Interviewer: How does a minibinder cover a site where oily and aromatic side chains sit among charges and exposed backbone? Our target is a nuclear transport factor 2 family protein from Pseudomonadota.

Target: MTDLQQMQAQLQRLTDLEAIRTLRYRYAYLANVVDGQLGDAEAFASLFCVDGVLDFGMGQARGREEIASMLRAAAVDWQCAMHYMLNPVIDLQGDEAEGQVSGLFAFTTQARPQPVWFSNLYEDQYVRTDGDWQFRMVRVRTTFVDPAVVEAYTALWGNPGDPG

Starting binder: MKIVKIEINDEDFTVIIDDDEITVFDDDGNEVDTQPNEDDKDVKLVQFPNKDGDFAPVLINIDGDDDDEGDYKYKPLPGI

The two are predicted to dock like this:
Amino acid sequence: MTDLQQMQAQLQRLTDLEAIRTLRYRYAYLANVVDGQLGDAEAFASLFCVDGVLDFGMGQARGREEIASMLRAAAVDWQCAMHYMLNPVIDLQGDEAEGQVSGLFAFTTQARPQPVWFSNLYEDQYVRTDGDWQFRMVRVRTTFVDPAVVEAYTALWGNPGDPG
Amino acid sequence: MKIVKIEINDEDFTVIIDDDEITVFDDDGNEVDTQPNEDDKDVKLVQFPNKDGDFAPVLINIDGDDDDEGDYKYKPLPGI
Repeated sequence: MTDLQQMQAQLQRLTDLEAIRTLRYRYAYLANVVDGQLGDAEAFASLFCVDGVLDFGMGQARGREEIASMLRAAAVDWQCAMHYMLNPVIDLQGDEAEGQVSGLFAFTTQARPQPVWFSNLYEDQYVRTDGDWQFRMVRVRTTFVDPAVVEAYTALWGNPGDPG
Repeated sequence: MKIVKIEINDEDFTVIIDDDEITVFDDDGNEVDTQPNEDDKDVKLVQFPNKDGDFAPVLINIDGDDDDEGDYKYKPLPGI
């Protein structure tokens, strides 16, 4: 392998790793809620392959339509929701990759301004097709939940959507 | 004592909430989890076992119903 060919292979590897990290960060960005406004759920779902899977333990969404619907359903109670993707470790093998990512997630509801925190572990499978990296599968494993979630939902359920 | 019927991902569960314990039963009547009930709040955070051997948090609201069985609100918490 020539020095030029070796440099081109390393550039491709770095470009792929950057694209995968960007994809993982877009997942977080598109799942956020600001001022009660969830972004484009179809754009979130398009981060996945057509037959991609989002698995969150108590169920899974298979395919883009179910993934978008699941995100909308999860976000119903969120007034503000922020996702932070941390410490990515990505194993790249040609046109496929696996990732392990730590996550923090916090949200507020319309009933309380105090945030509730989740700690998540993401186990990702990525695939590149036609030059684009997408999630083949994301498994979300919640490692702990802030016990204040009980107070948040006590307040929310005591006043379910009352506009006053 | 409260008896909560929950359907999550096409699986049925029965949750029994007593003063001292919260017990989760599957649709065959097998006890699949027991945890302490440590306060008198109406909203309970309950860990449900899933098919992969992990647990997932579910909130259950037992407020406002005098029956042992009732249509209690619940919400699986899917960290995304």

Designer: All structures and binding effects here are computed, and only experiments could confirm them. Initially, the binder's strands lie against target M58 and the helix bearing W157, while its tail reaches target F56 and L71.

Interviewer: What does T23I+K41P+P76V+G79P do?

Designer: It ranks far lower than the start, with no reliable bound arrangement. None of the replaced residues makes much contact, so contacts don't explain this. The prolines may restrict the binder's loops.

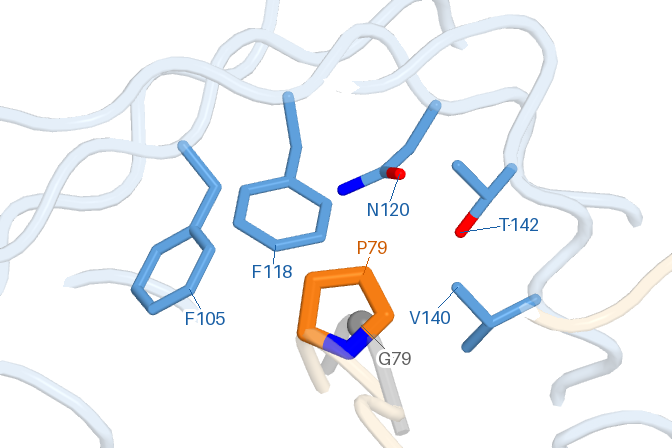
Binder G79P near target F118 and N120, with the old side chain gray, the new orange and target residues blue. Dashes in these pictures mark polar contacts in a single prediction; the text counts only contacts that most of the models share.

Interviewer: And A56K+Y74F+K75E+I80E?

Designer: Binding is far less likely, by the model, and no placement is dependable. Plausibly, E75 repels target D77, formerly its salt-bridge partner, while E80 brings charge where isoleucine met target Y27, L71 and A74.

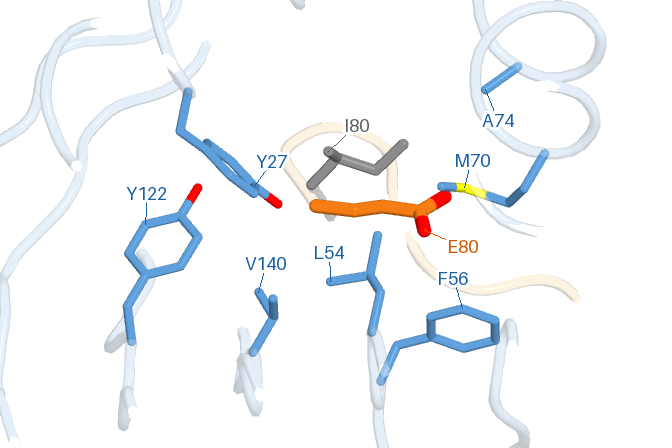
Binder I80E near target Y27, A74 and Y122.

Interviewer: What about N50L+L59Y+N61D+Y74F?

Designer: It ranks far lower, without a convincing complex. Binder L59 and N61 originally rest against target W157, where extra bulk or charge may fit poorly.

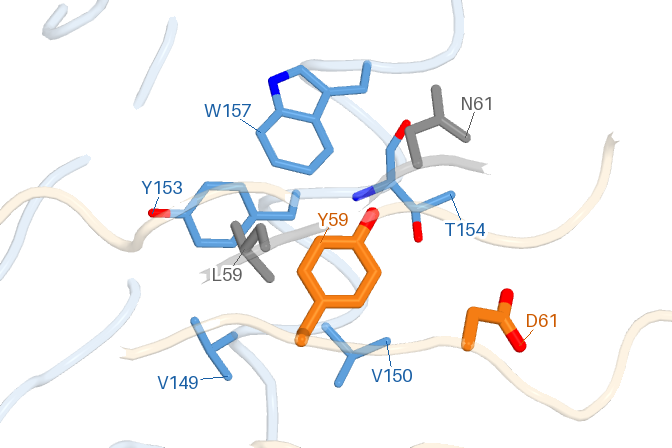
Binder L59Y+N61D near target Y153 and W157.

Interviewer: And N9A+V43W+L59Y+K75I?

Designer: This is expected to be a much weaker binder, its position unresolved. Larger rings at binder 43 and 59 could crowd the target helix, and I75 cannot form a salt bridge with target D77.

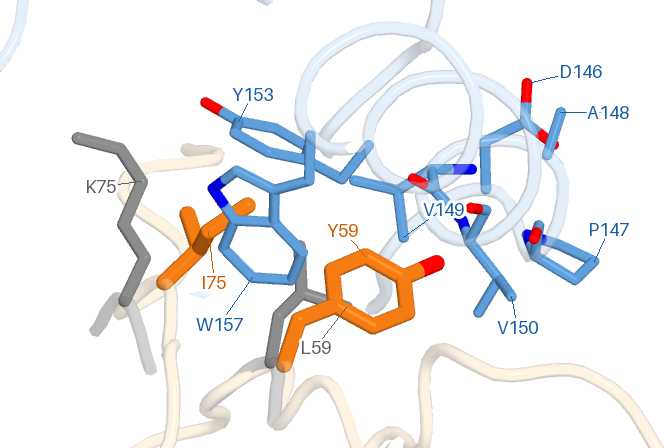
Binder K75I+L59Y, overlaid on the earlier pose, near target V149, Y153 and W157.

Interviewer: How does N9D+D52Y+A56S+P78I fare?

Designer: It ranks higher and becomes the running best. Binder loop residue D52 sat near the like charge of target D55. Tyrosine instead hydrogen-bonds to it and lies against target G57 and R139, while binder K51 gains a salt bridge to D55. Relieved repulsion probably helps, though no change is isolated.

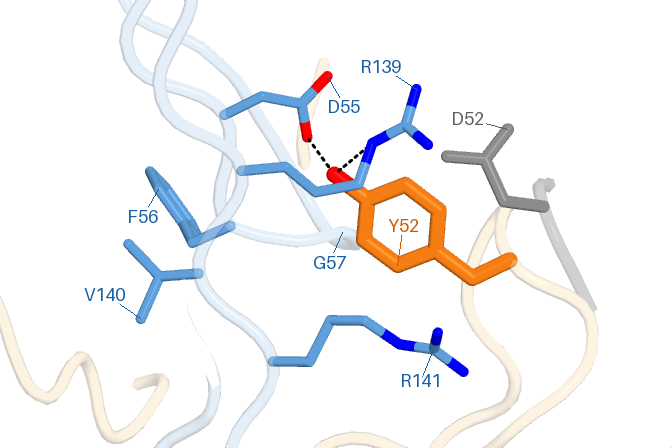
Binder D52Y near target D55, G57 and R139.

Interviewer: From there, F48L+L77F?

Designer: The predicted effect is about neutral, so neither is kept. Binder F77 adds target F107 and V145 to leucine's contacts, but L48 nearly loses target M58. These may cancel.

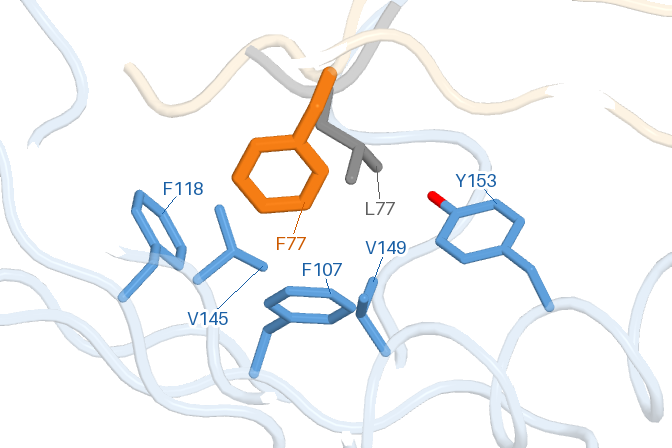
Binder L77F near target F107, F118 and V145.

Interviewer: What about F48M+N50E+N61E+L77Y?

Designer: It is predicted to bind more weakly. Binder E50 loses target G57, and Y77 leaves target F118 and V149 for F56 and M70. Binder I78 loses F56, suggesting a displaced tail.

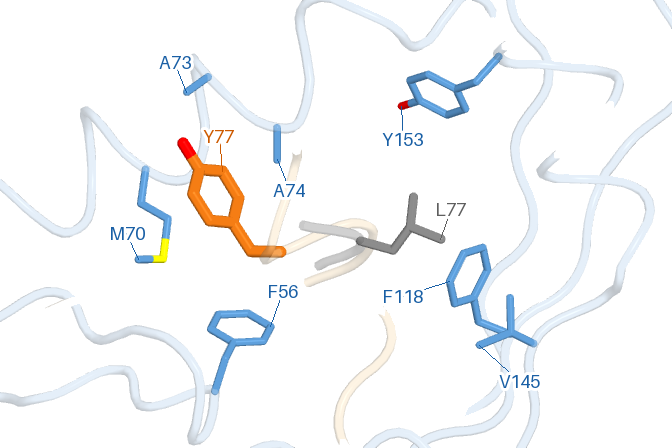
Binder L77Y near target F56, M70 and F118.

Interviewer: And I8L+N50H+L59F+I80F?

Designer: That variant ranks far lower. Binder H50 gains hydrogen bonds to target backbone, and both phenylalanines find new neighbors, but K51 loses its salt bridge and contacts along the target helix shift. The contacts don't clearly explain so large a drop.

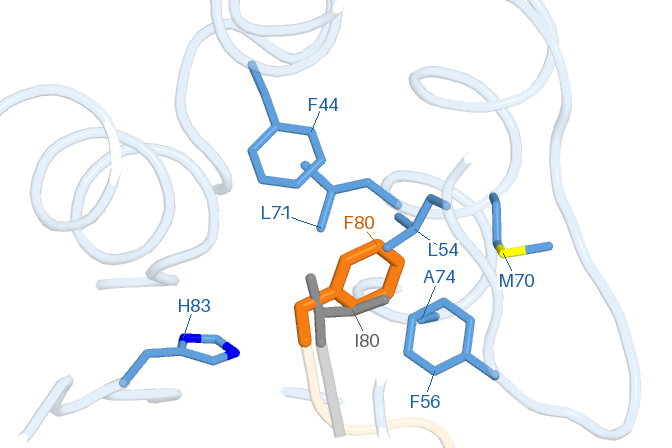
Binder I80F near target F44, L54 and H83.

Interviewer: What does D9E+Y52V+L59K+I78Q do?

Designer: The predicted effect is strongly negative, with no trustworthy placement. Valine cannot keep tyrosine's hydrogen bond to target D55, and binder K59 and Q78 bring polar groups to oily surfaces, probably at a cost.

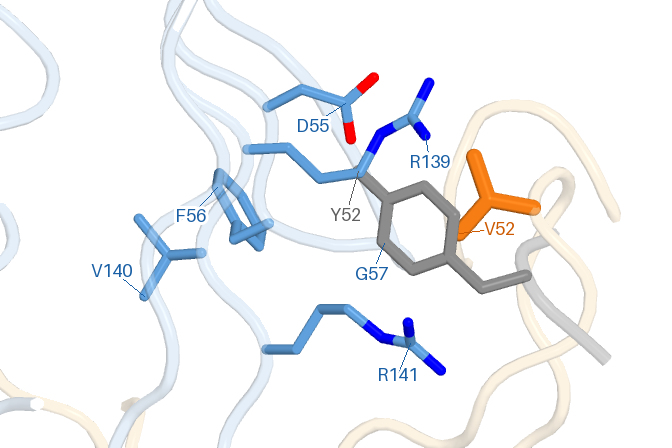
Binder Y52V, overlaid on the earlier pose, near target D55 and R139.

Interviewer: And V43T+N61D+I78H+G79P?

Designer: By the model, it is far less likely to bind. Binder P79 gains contacts, including target F105 and F118, but T43 trades packing against target V150 and Y153 for a hydrogen bond to T154. That trade, or binder D61's charge beside target W157, may outweigh the gains.

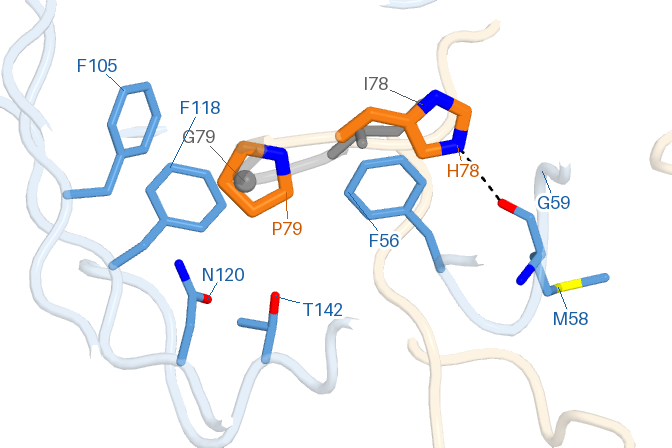
Binder G79P+I78H near target F56, M58 and F105.

Interviewer: How about E7T+D33H+N50D+P76V?

Designer: Tighter binding is predicted, making this the running best. On a binder strand, D50 keeps target G57 and adds M58. Binder V76 only grazes the target, and T7 and H33 make no lasting contact, so the cause remains uncertain.

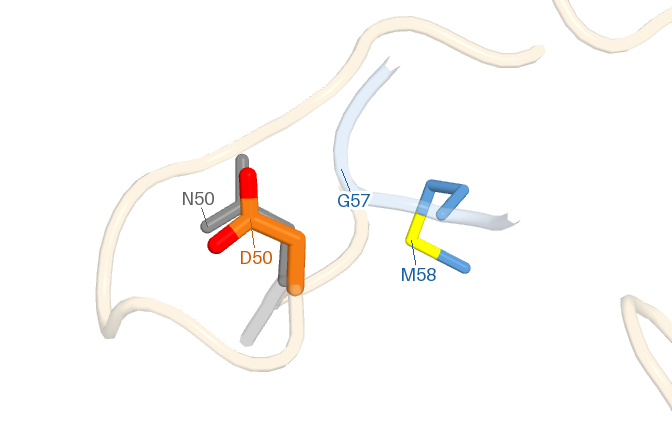
Binder N50D near target G57 and M58.

Interviewer: And L45I+D50L+K51R+Y74W?

Designer: It ranks far lower. Binder L50 keeps aspartate's neighbors, but R51 loses lysine's salt bridge to target D55 despite retaining the charge. That loss may contribute.

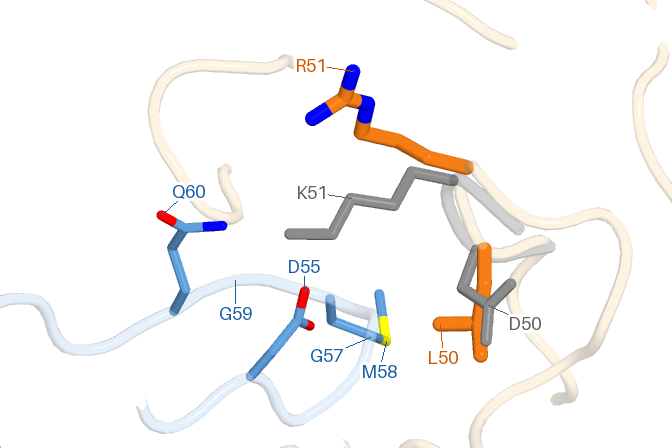
Binder K51R+D50L near target D55, G57 and M58.

Interviewer: What about Q47M+G79I?

Designer: This is expected to be a stronger binder and becomes the running best. In the binder's tail, I79 exchanges glycine's backbone hydrogen bond to target N120 for packing against F105 and F118. Binder M47 reaches target V145, where glutamine had no stable contact. Either could help by burying oily surface.

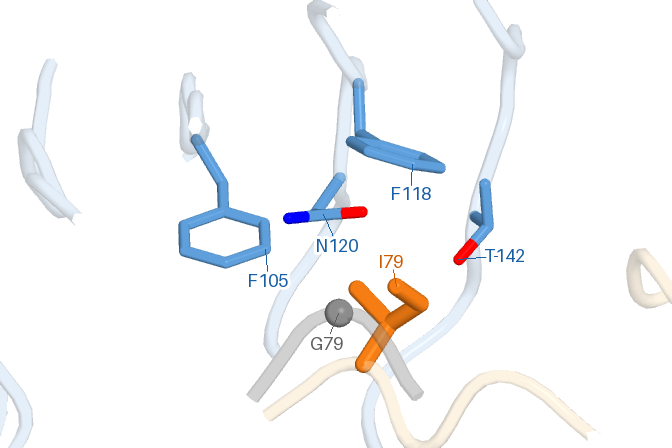
Binder G79I near target F105, F118 and N120.

Interviewer: And I8M+N61Y+K75L+I80M?

Designer: The predicted effect is negative. Binder L75 still meets target Y153 and W157 but forfeits the D77 salt bridge. Binder M80 keeps its backbone hydrogen bonds, while I78 loses target A73 and A74. Either loss could matter.

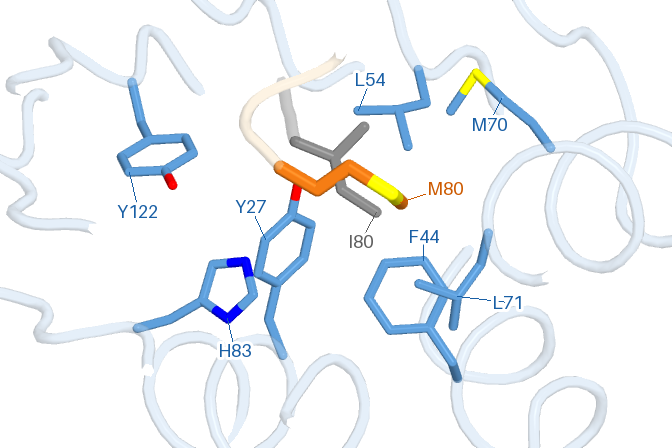
Binder I80M near target Y27, M70 and Y122.

Interviewer: How does D9N+D50N+N61D+I78P fare?

Designer: Much weaker binding is predicted. Binder P78 loses target M70 and A73, D61 puts charge against target W157, and binder D54 loses its salt bridge to target R139. The damage may be shared.

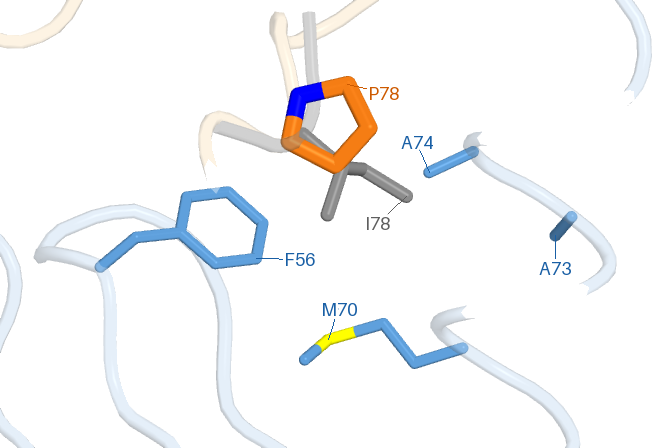
Binder I78P near target F56, M70 and A73.

Interviewer: And K5E+K41N+Y52D+I79P?

Designer: It ranks lower. Binder D52 pairs with target R139 but again faces D55's like charge. Binder N41 loses a salt bridge to target E151, and P79 leaves target F105 and F118 for N120. Each is a plausible cost.

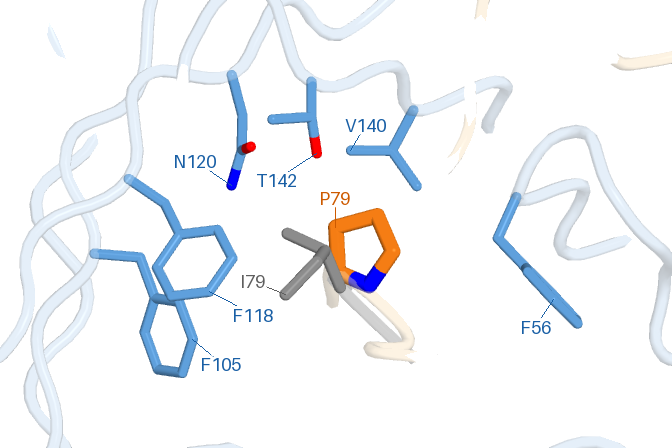
Binder I79P near target F105, F118 and N120.

Interviewer: Which design is best overall?

Designer: The one carrying N9D+D52Y+A56S+P78I, E7T+D33H+N50D+P76V and Q47M+G79I. It ranks far higher than the start, with a confidently predicted interface.

Its sequence: MKIVKITIDDEDFTVIIDDDEITVFDDDGNEVHTQPNEDDKDVKLVMFPDKYGDFSPVLINIDGDDDDEGDYKYKVLIII

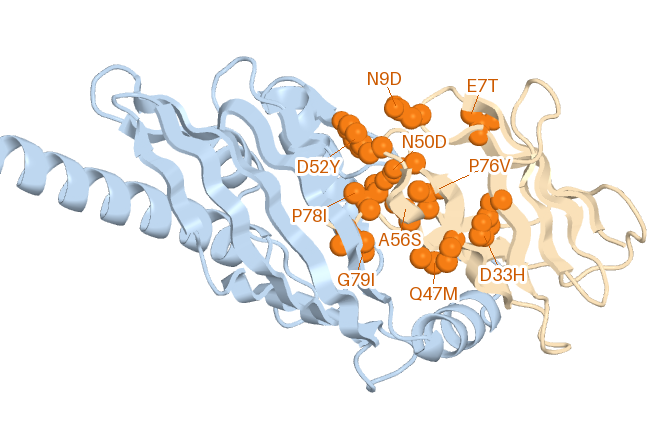
The whole final complex, target pale blue and binder pale orange, with side chains that differ from the start as orange spheres.

Interviewer: What does this target want from a binder?

Designer: The predictions favor a hydrophobic tail: binder I78 against target F56 and M70, I79 against target F105 and F118, and I80 against target L71, its backbone hydrogen-bonded to Y27 and Y122. Moderately sized binder V43 and L59 cover the target's W157 helix, while binder F48 and D50 meet target M58.

Around these, they favor matched polar partners: binder K51 and Y52 with target D55, binder D54 with target R139 and R141, and binder K75 with target D77.

They lean against charge or larger rings at binder 59 and 80, acids at 52 and 61, proline at 79, and giving up K75. Those changes always come with others, so each warning is an inference.